# A helical minibinder against a Kurthia polysaccharide biosynthesis protein

## The starting interface

The starting design is an 85-residue, three-helix minibinder against a polysaccharide biosynthesis protein from Kurthia, or possibly one domain of it. All structures and binding effects described here are computed, not measured.

Target sequence: MPVKLVNTIRTKKGFGEAVAQRFATPKSVASAQGFIRMEVLINEKNHDYDEVKICTNWDTKSDFNAWFTSEEAVNTHKRVAKEEDSPMLGNDVSIYEVKYEHYPAVPAK

Starting binder: SEVEALERVEKRLLKAMTPKVFRRFRKKLRRIRRLLKRVKELQKEVEKAPDDEESKEVRKEFRKELDEYLKDLAEIYFWIFYNPN

A model of the two together, with the target as the first chain:
């Protein structure tokens, strides 16, 4: 069963774009077995914070688990340079089963 | 096993935590310790259980608790390593 992993990040107002920019070029996760895609979503409508969602789709939950526990994941996530004033307010992770996917119709020859 | 792999991730996270990050996640770390204990208990029950209807409930509970353990670890992991700098 394909799954979607959603890491929802809340940032100080005005910092959502900067946080999202860190994911403009995916790293080792893009080469992981069973990785389908990553989407980085922004919602700036709330007046108190910005919201960034880092979404990854996988062929199976086991494929995500294998990447998450791998040495490749550890090696790719280098220690972030310490910042005394981080813009991140909080995050939470949700895991969804992808029940249905629909695609544009492919034109006939 | 999945349990052993995730436990290794937990140990790596604890080594990577500064005192500030540890304080931020103190409550979640307490929950993670309870989840690991519960997951290990359920793993033993699953290994002993016959493949029958009553055993389906134990396997279901094991999967549920293991998923919560994974989710809590992922939240800490992504906080530590996805910080924008």
């Amino acid at each position: 069963m394909p799954v979607k992993l959603v890491n929802t990040i809340r940032t100080k107002k005005g910092f959502g774009e900067a946080v999202a920019q860190r994911f403009a070029t995916p790293k080792s996760v893009a080469s992981a077995q069973g990785f389908i895609r990553m989407e980085v979503l922004i919602n700036e409508k709330n007046h108190d914070y910005d919201e960034v969602k880092i979404c990854t789709n996988w062929d199976t939950k086991s494929d995500f688990n294998a990447w998450f526990t791998s040495e490749e994941a550890v090696n790719t996530h280098k220690r972030v340079a310490k910042e005394e004033d981080s813009p991140m307010l909080g995050n939470d992770v949700s895991i969804y089963e992808v029940k249905y996917e629909h695609y544009p119709a492919v034109p006939a020859k | 096993s999945e349990v052993e792999a995730l436990e290794r991730v937990e140990k790596r996270l604890l080594k990577a935590m500064t005192p500030k990050v540890f304080r931020r996640f103190r409550k979640k770390l307490r929950r993670i310790r309870r989840l690991l204990k519960r997951v290990k208990e359920l793993q033993k029950e699953v290994e002993k259980a016959p493949d029958d209807e009553e055993s389906k409930e134990v396997r279901k509970e094991f999967r549920k608790e293991l998923d919560e353990y994974l989710k809590d670890l992922a939240e800490i992991y992504f906080w530590i390593f996805y910080n924008p700098n």

Helix 3 supplies most of the interface. Its L70, L73, A74, Y77 and F78 cover a hydrophobic patch formed by target F64, F68 and V93, while binder E75 and W79 lie along the target's M88–V93 stretch. Helix 1 rests against target F68 and T69, and the binder's tail reaches target R22 and M88. Binder R12 and D67 form salt bridges with target E71 and K61, respectively.

Each round mutates the best design so far, the incumbent, and is compared with it. Mutations always refer to the binder.

## The tail and the hydrophobic patch

In round 1, introducing N85R has no appreciable effect on predicted binding. The terminal asparagine only grazes target R22 and E83, and arginine is similarly loose beside target R22, V80, D85 and P87. Neither takes a firm hold, and N85 stays.

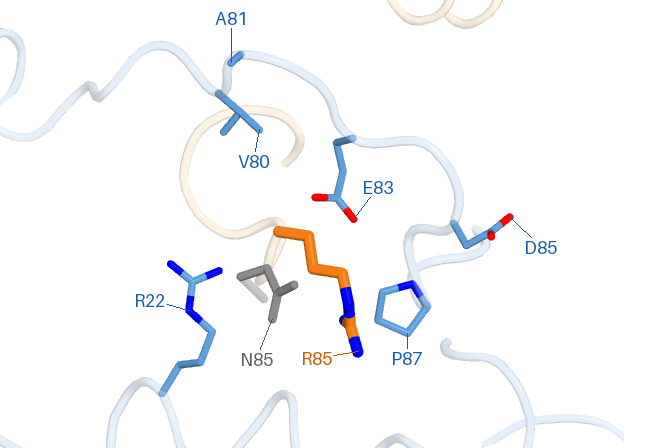
N85R near target R22, V80, E83, D85 and P87; close-ups show the old side chain in gray, the new one in orange and target residues in blue. Only one of the repeated predictions is pictured each time, with dashes for its possible hydrogen bonds; the text follows the consensus of the predictions, so the two can differ.

The A74V mutant of round 2 looks like an improvement in predicted binding. Alanine in helix 3 touches target F68 and V93, and valine keeps both while reaching F64. Its extra methyl groups probably fill spare room in the hydrophobic patch without adding a polar group to bury. Nearby, binder F78 trades target V93 for F23. This becomes the incumbent.

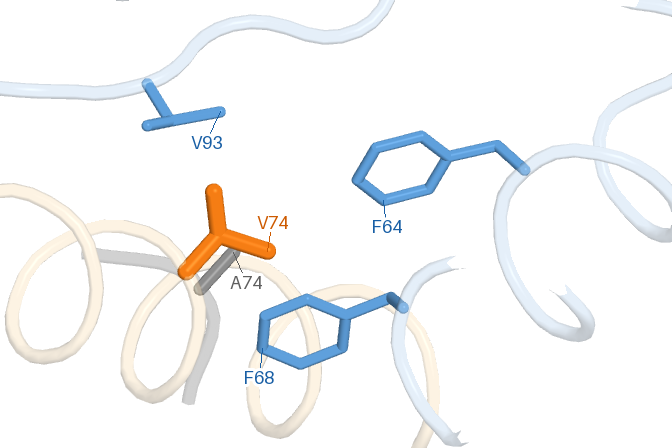
A74V with target F64, F68 and V93.

Round 3 combines V9Y, K20E and Y82K, and the computed effect on binding is strongly unfavorable. In helix 1, Y9 keeps valine's contacts and adds a hydrogen bond to target H77. In helix 2, however, E20 forfeits lysine's salt bridge with target E84 and puts a negative charge near target E83. In helix 3, K82 keeps target F23 but loses tyrosine's packing against R22 and H77. Either loss could matter, and all three mutations are dropped.

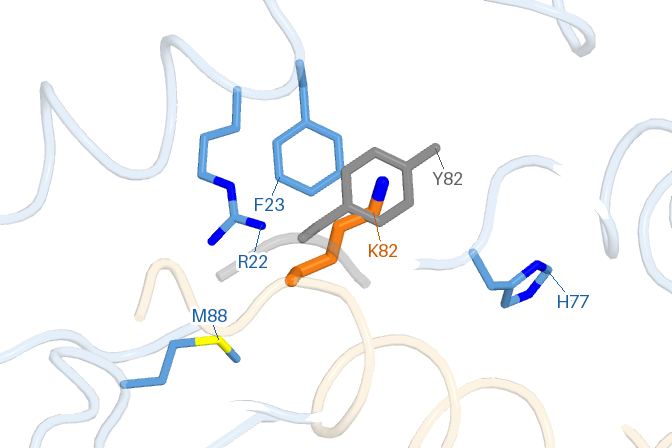
Y82K with target R22, F23, H77 and M88.

When introduced in round 4, K71Q sharply impairs predicted binding. The helix 3 lysine lies across target V93 and I95, whereas glutamine touches only I95, and binder F78 comes away from target F23. Lysine's long hydrocarbon stem may serve as a cover for this nonpolar strand surface. K71 stays.

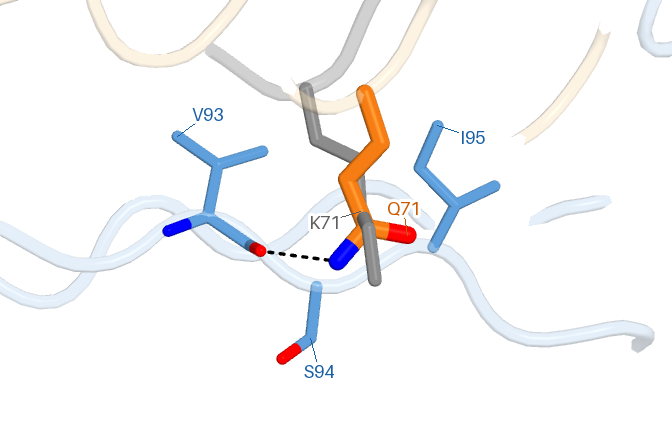
K71Q with target V93, S94 and I95.

In round 5, the N83A mutant looks like a step backward in modelled binding. This tail asparagine hydrogen-bonds to target S86, bonds through its backbone to target R22 and R79, and contacts A81 and M88. Alanine keeps only M88. In this background, nothing appears to make up for the lost polar contacts, so the incumbent stands.

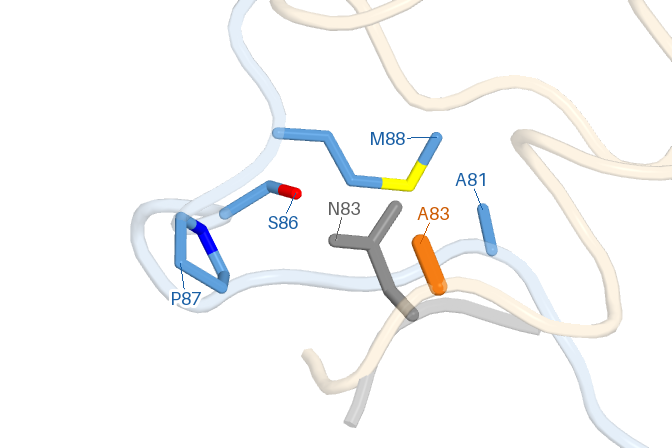
N83A with target A81, S86, P87 and M88.

## The end of helix 3 and neighboring sites

The predicted effect of I80L on binding in round 6 is favorable. Both side chains rest on target V80, but with leucine the backbone also hydrogen-bonds to that of target A81. Binder T18 now engages target K82 and bonds to its backbone, and binder K20 pairs with target E83. Leucine branches farther from the backbone than isoleucine, which may let this target loop settle against the binder. The mutant becomes the incumbent.

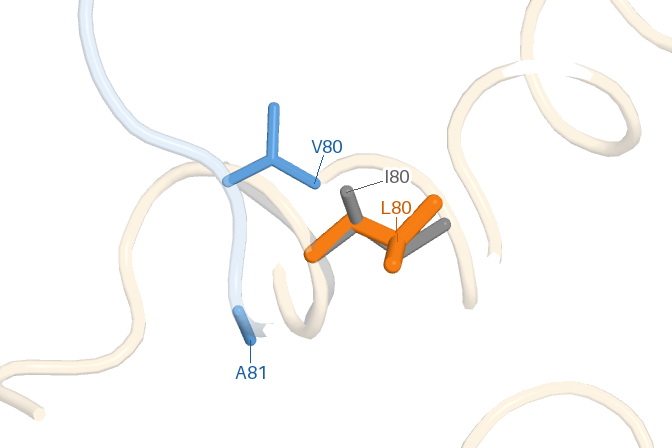
I80L with target V80 and A81.

Introduced together in round 7, A5Q, F81Y and P84W impair predicted binding. Q5 touches target T69 just as alanine does. Y81 moves from phenylalanine's place on target H77 and V80 to F23 and K27. W84 leaves proline's seat on target A18, V19 and P87 and makes only glancing contacts. The bonds from binder T18 and K20 to the target loop also disappear. The bulkier residues may displace this end of the binder, though none is tested alone, and none is kept.

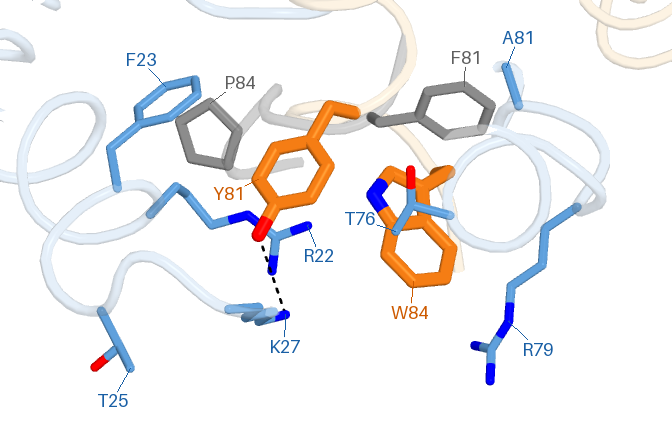
P84W and F81Y with target R22, F23, K27, T76, R79 and A81, the old binder laid onto the new pose.

The L80F, Y82F and P84L mutant of round 8 looks like a large step backward in computed binding. F80 shifts from target V80 to H77 and A81, losing the backbone hydrogen bond. F82 leaves target H77 but gains I9, V19 and M88, while L84 abandons proline's site for target T76, H77 and R79. Binder T18 lets go of target K82. The new hydrophobic contacts seem not to repay this rearrangement, and the set is discarded.

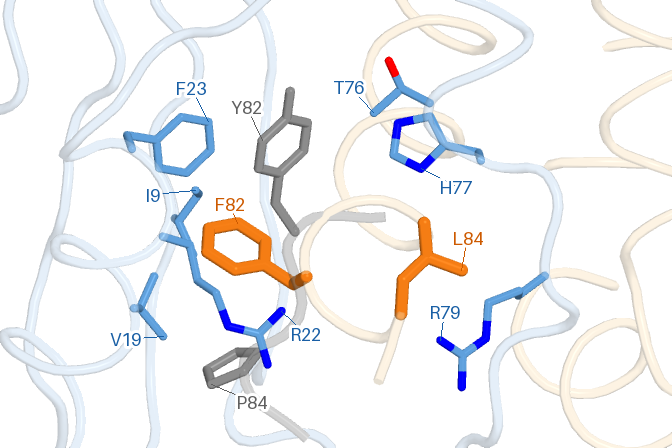
Y82F and P84L with target I9, V19, R22, F23, T76, H77 and R79.

For R12Y in round 9, the predicted effect on binding is essentially null. The helix 1 arginine pairs with target E71, hydrogen-bonds to N75 and leans on V74. Tyrosine gives up both polar links but keeps target V74 and bonds to its backbone. The exchange appears even, suggesting that the salt bridge is replaceable. R12 remains.

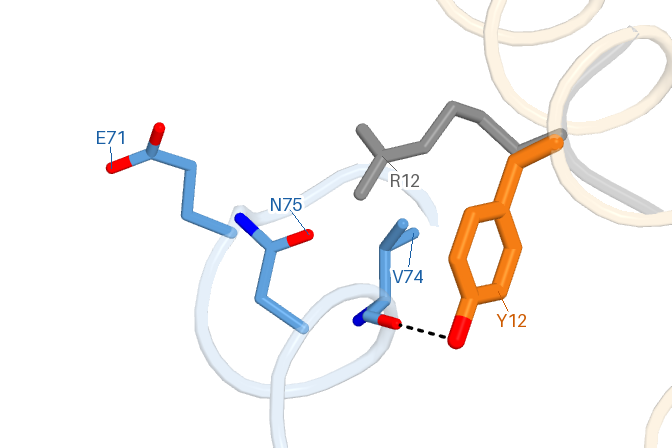
R12Y with target E71, V74 and N75.

## The target's strand and its V80–E84 loop

In round 10, introducing E75D weakens predicted binding. The helix 3 glutamate lies along target N91, D92 and V93, hydrogen-bonding to N91 and the V93 backbone. Aspartate still bonds to both but no longer packs against D92 or V93. One methylene shorter, it seems to cover less of the strand while still holding a negative charge near target D92. E75 stays.

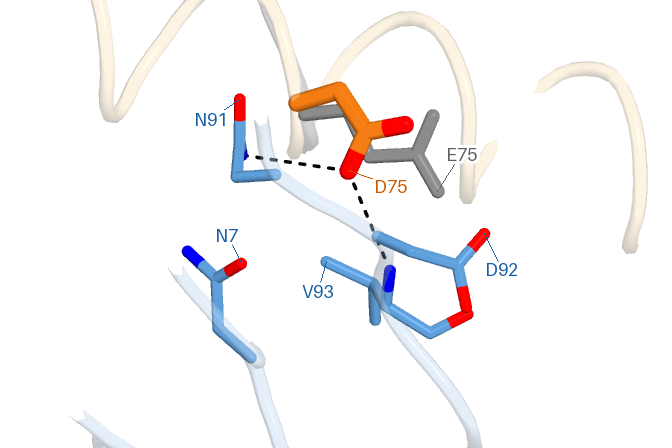
E75D with target N7, N91, D92 and V93.

The V21K mutant of round 11 looks far worse in modelled binding. Valine in helix 2 sits against target K82 and E83, while lysine touches only E83. The T18 and K20 bonds from the binder to this loop are lost too. A compact side chain may be needed to seat the loop, so valine is kept.

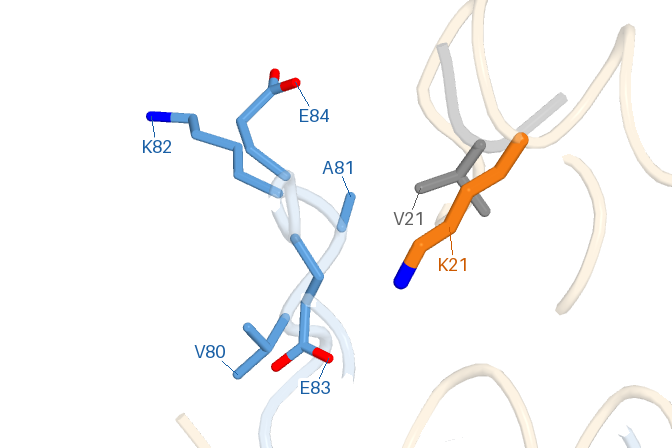
V21K beside target V80–E84.

Round 12 tests V21R, whose computed effect on binding is unfavorable. Arginine forms a salt bridge with target E83, bonds to the A81 backbone and touches V80. Yet it too loses target K82, as does binder T18. Fit against the loop appears to matter more than complementary charge, and the incumbent stands.

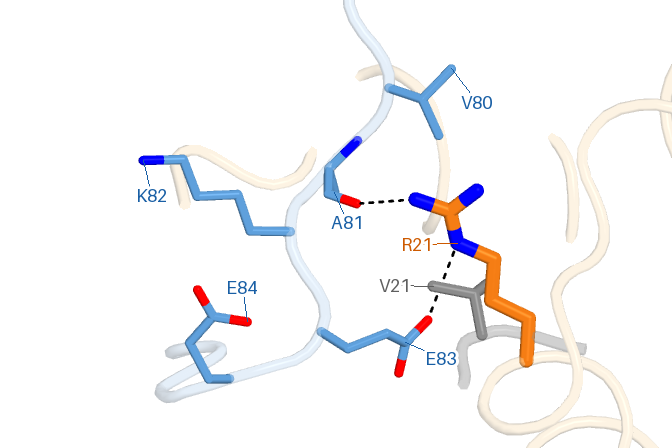
V21R beside target V80–E84.

When introduced in round 13, E75H greatly impairs predicted binding. Histidine removes the like-charge pairing with target D92 and still contacts N91, D92 and V93, but it hydrogen-bonds only to N91. The bond to the target V93 backbone goes, as does binder T18's hold on target K82. Together with E75D, this suggests that the site needs both glutamate's reach and its hydrogen bonding. E75 is retained.

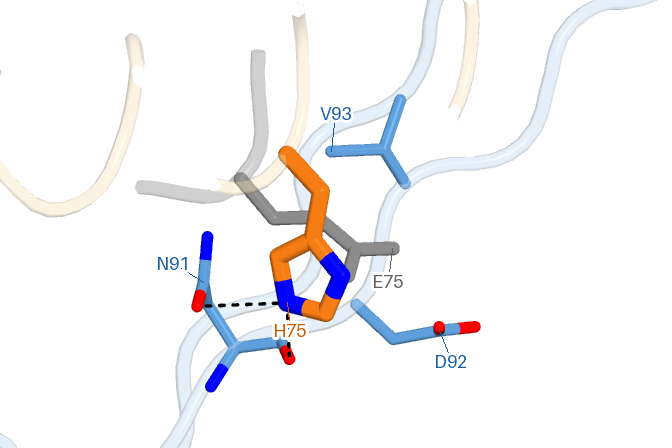
E75H with target N91, D92 and V93.

## Helix 1 and combinations across the interface

Round 14 combines E2L, A16L and N83A, and the mutant looks like an improvement in predicted binding. L2 replaces a hydrogen bond to target N65 with packing against it. L16 rests on target V80, which alanine scarcely reaches. A83 again sheds asparagine's hydrogen bonds, though here it gains a contact with target M88. Since N83A alone is unfavorable in round 5, the leucines may supply the gain, but the background has also changed and the credit cannot be divided. All three enter the incumbent.

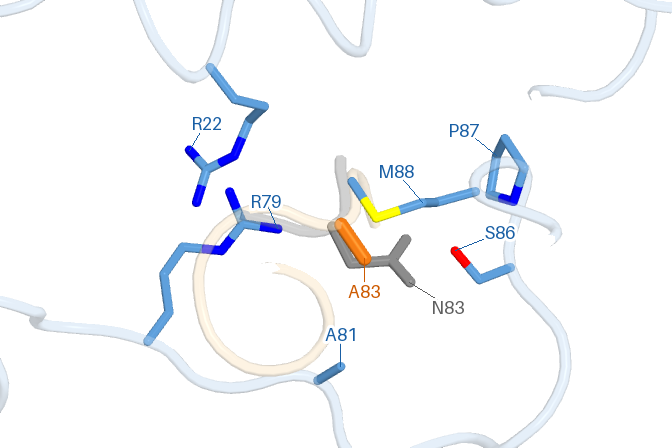
N83A with target R22, R79, A81, S86, P87 and M88.

The predicted effect of L6Q, V21L and L80Y in round 15 is strongly unfavorable. Q6 leaves leucine's position on target F68 and T69 to hydrogen-bond with N65. L21 loses target K82, like the other replacements for this valine. Y80 keeps target V80 but loses the backbone bond to A81, and binder T18 and K20 lose their bonds to the loop. Loosening of that loop is a plausible cause, although no mutation is isolated. None is kept.

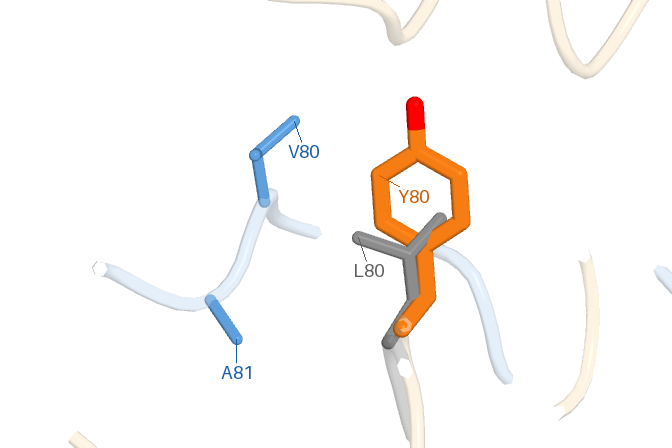
L80Y with target V80 and A81.

In round 16, introducing L6I leaves predicted binding about the same. Isoleucine loses target F68 and only brushes T69, while binder F78 picks up target N7. Close packing at position 6 therefore seems dispensable. L6 stays.

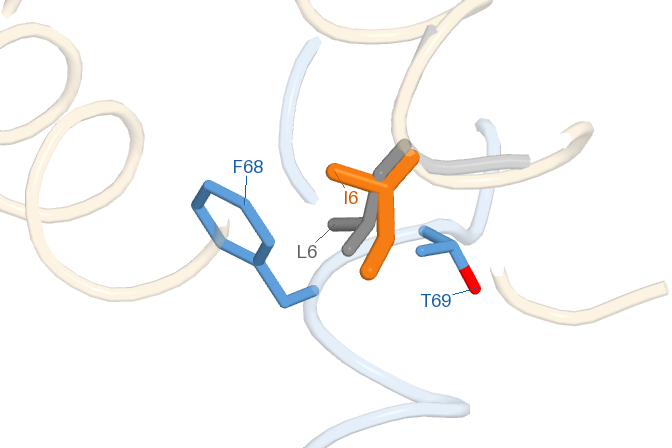
L6I with target F68 and T69.

In round 17, the V9P, D67V and F78N mutant looks like a large step backward in computed binding. In the incumbent, V9 sits on target F68 and T69, D67 pairs with target K61, and F78 contacts target F23. The mutant cannot be placed reliably, so its contacts are unknown. Proline may distort helix 1, valine cannot form a salt bridge, and asparagine replaces an aromatic ring with a small polar group. All three are dropped.

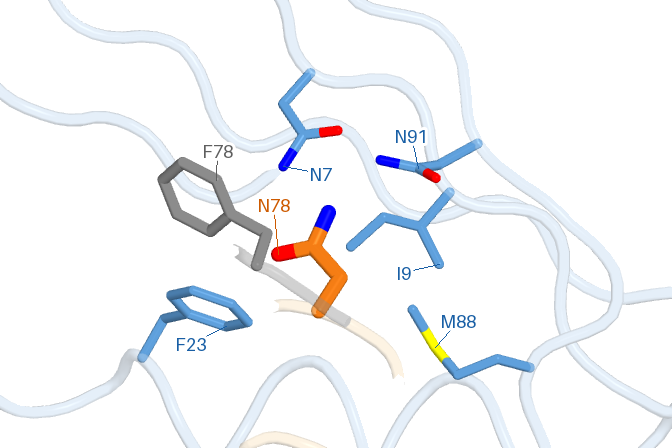
F78N with target N7, I9, F23, M88 and N91.

## What the target wants

The best design is the round 14 incumbent, carrying E2L, A16L, A74V, I80L and N83A. Its predicted binding is far better than the starting design's, and its interface is modelled with confidence.

Final binder: SLVEALERVEKRLLKLMTPKVFRRFRKKLRRIRRLLKRVKELQKEVEKAPDDEESKEVRKEFRKELDEYLKDLVEIYFWLFYAPN

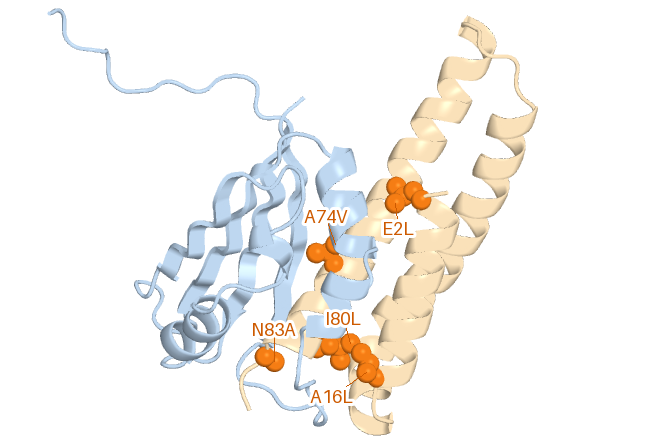
The final complex, with the target in pale blue, the binder in pale orange and side chains that differ from the start as orange spheres.

The predictions favor a hydrophobic helix 3 face over target F64, F68 and V93, with valine rather than alanine at binder position 74. Binder L70, L73 and Y77 share this patch, and W79 covers target M88, although these four are never varied. Along the target strand, the preferred residues are lysine at binder position 71 and glutamate at 75, despite the latter's closeness to target D92.

At the target's V80–E84 loop, the predictions favor leucine at binder position 80 and a compact valine at 21, with T18 bonded to the target K82 backbone and K20 paired with target E83. Binder L2, L16 and A83 are supported only as a set. Positions 6, 12 and 85 each tolerate the one substitution tested alone there.

The predictions argue against longer side chains at binder position 21, glutamine at 71, and aspartate or histidine at 75. Aromatics at 80 and replacements for P84 also fare poorly, though only tested in combinations. Above all, they caution against adding a contact at the cost of the hold on the target loop: every mutant that breaks the bond between binder T18 and target K82 is predicted to bind less well.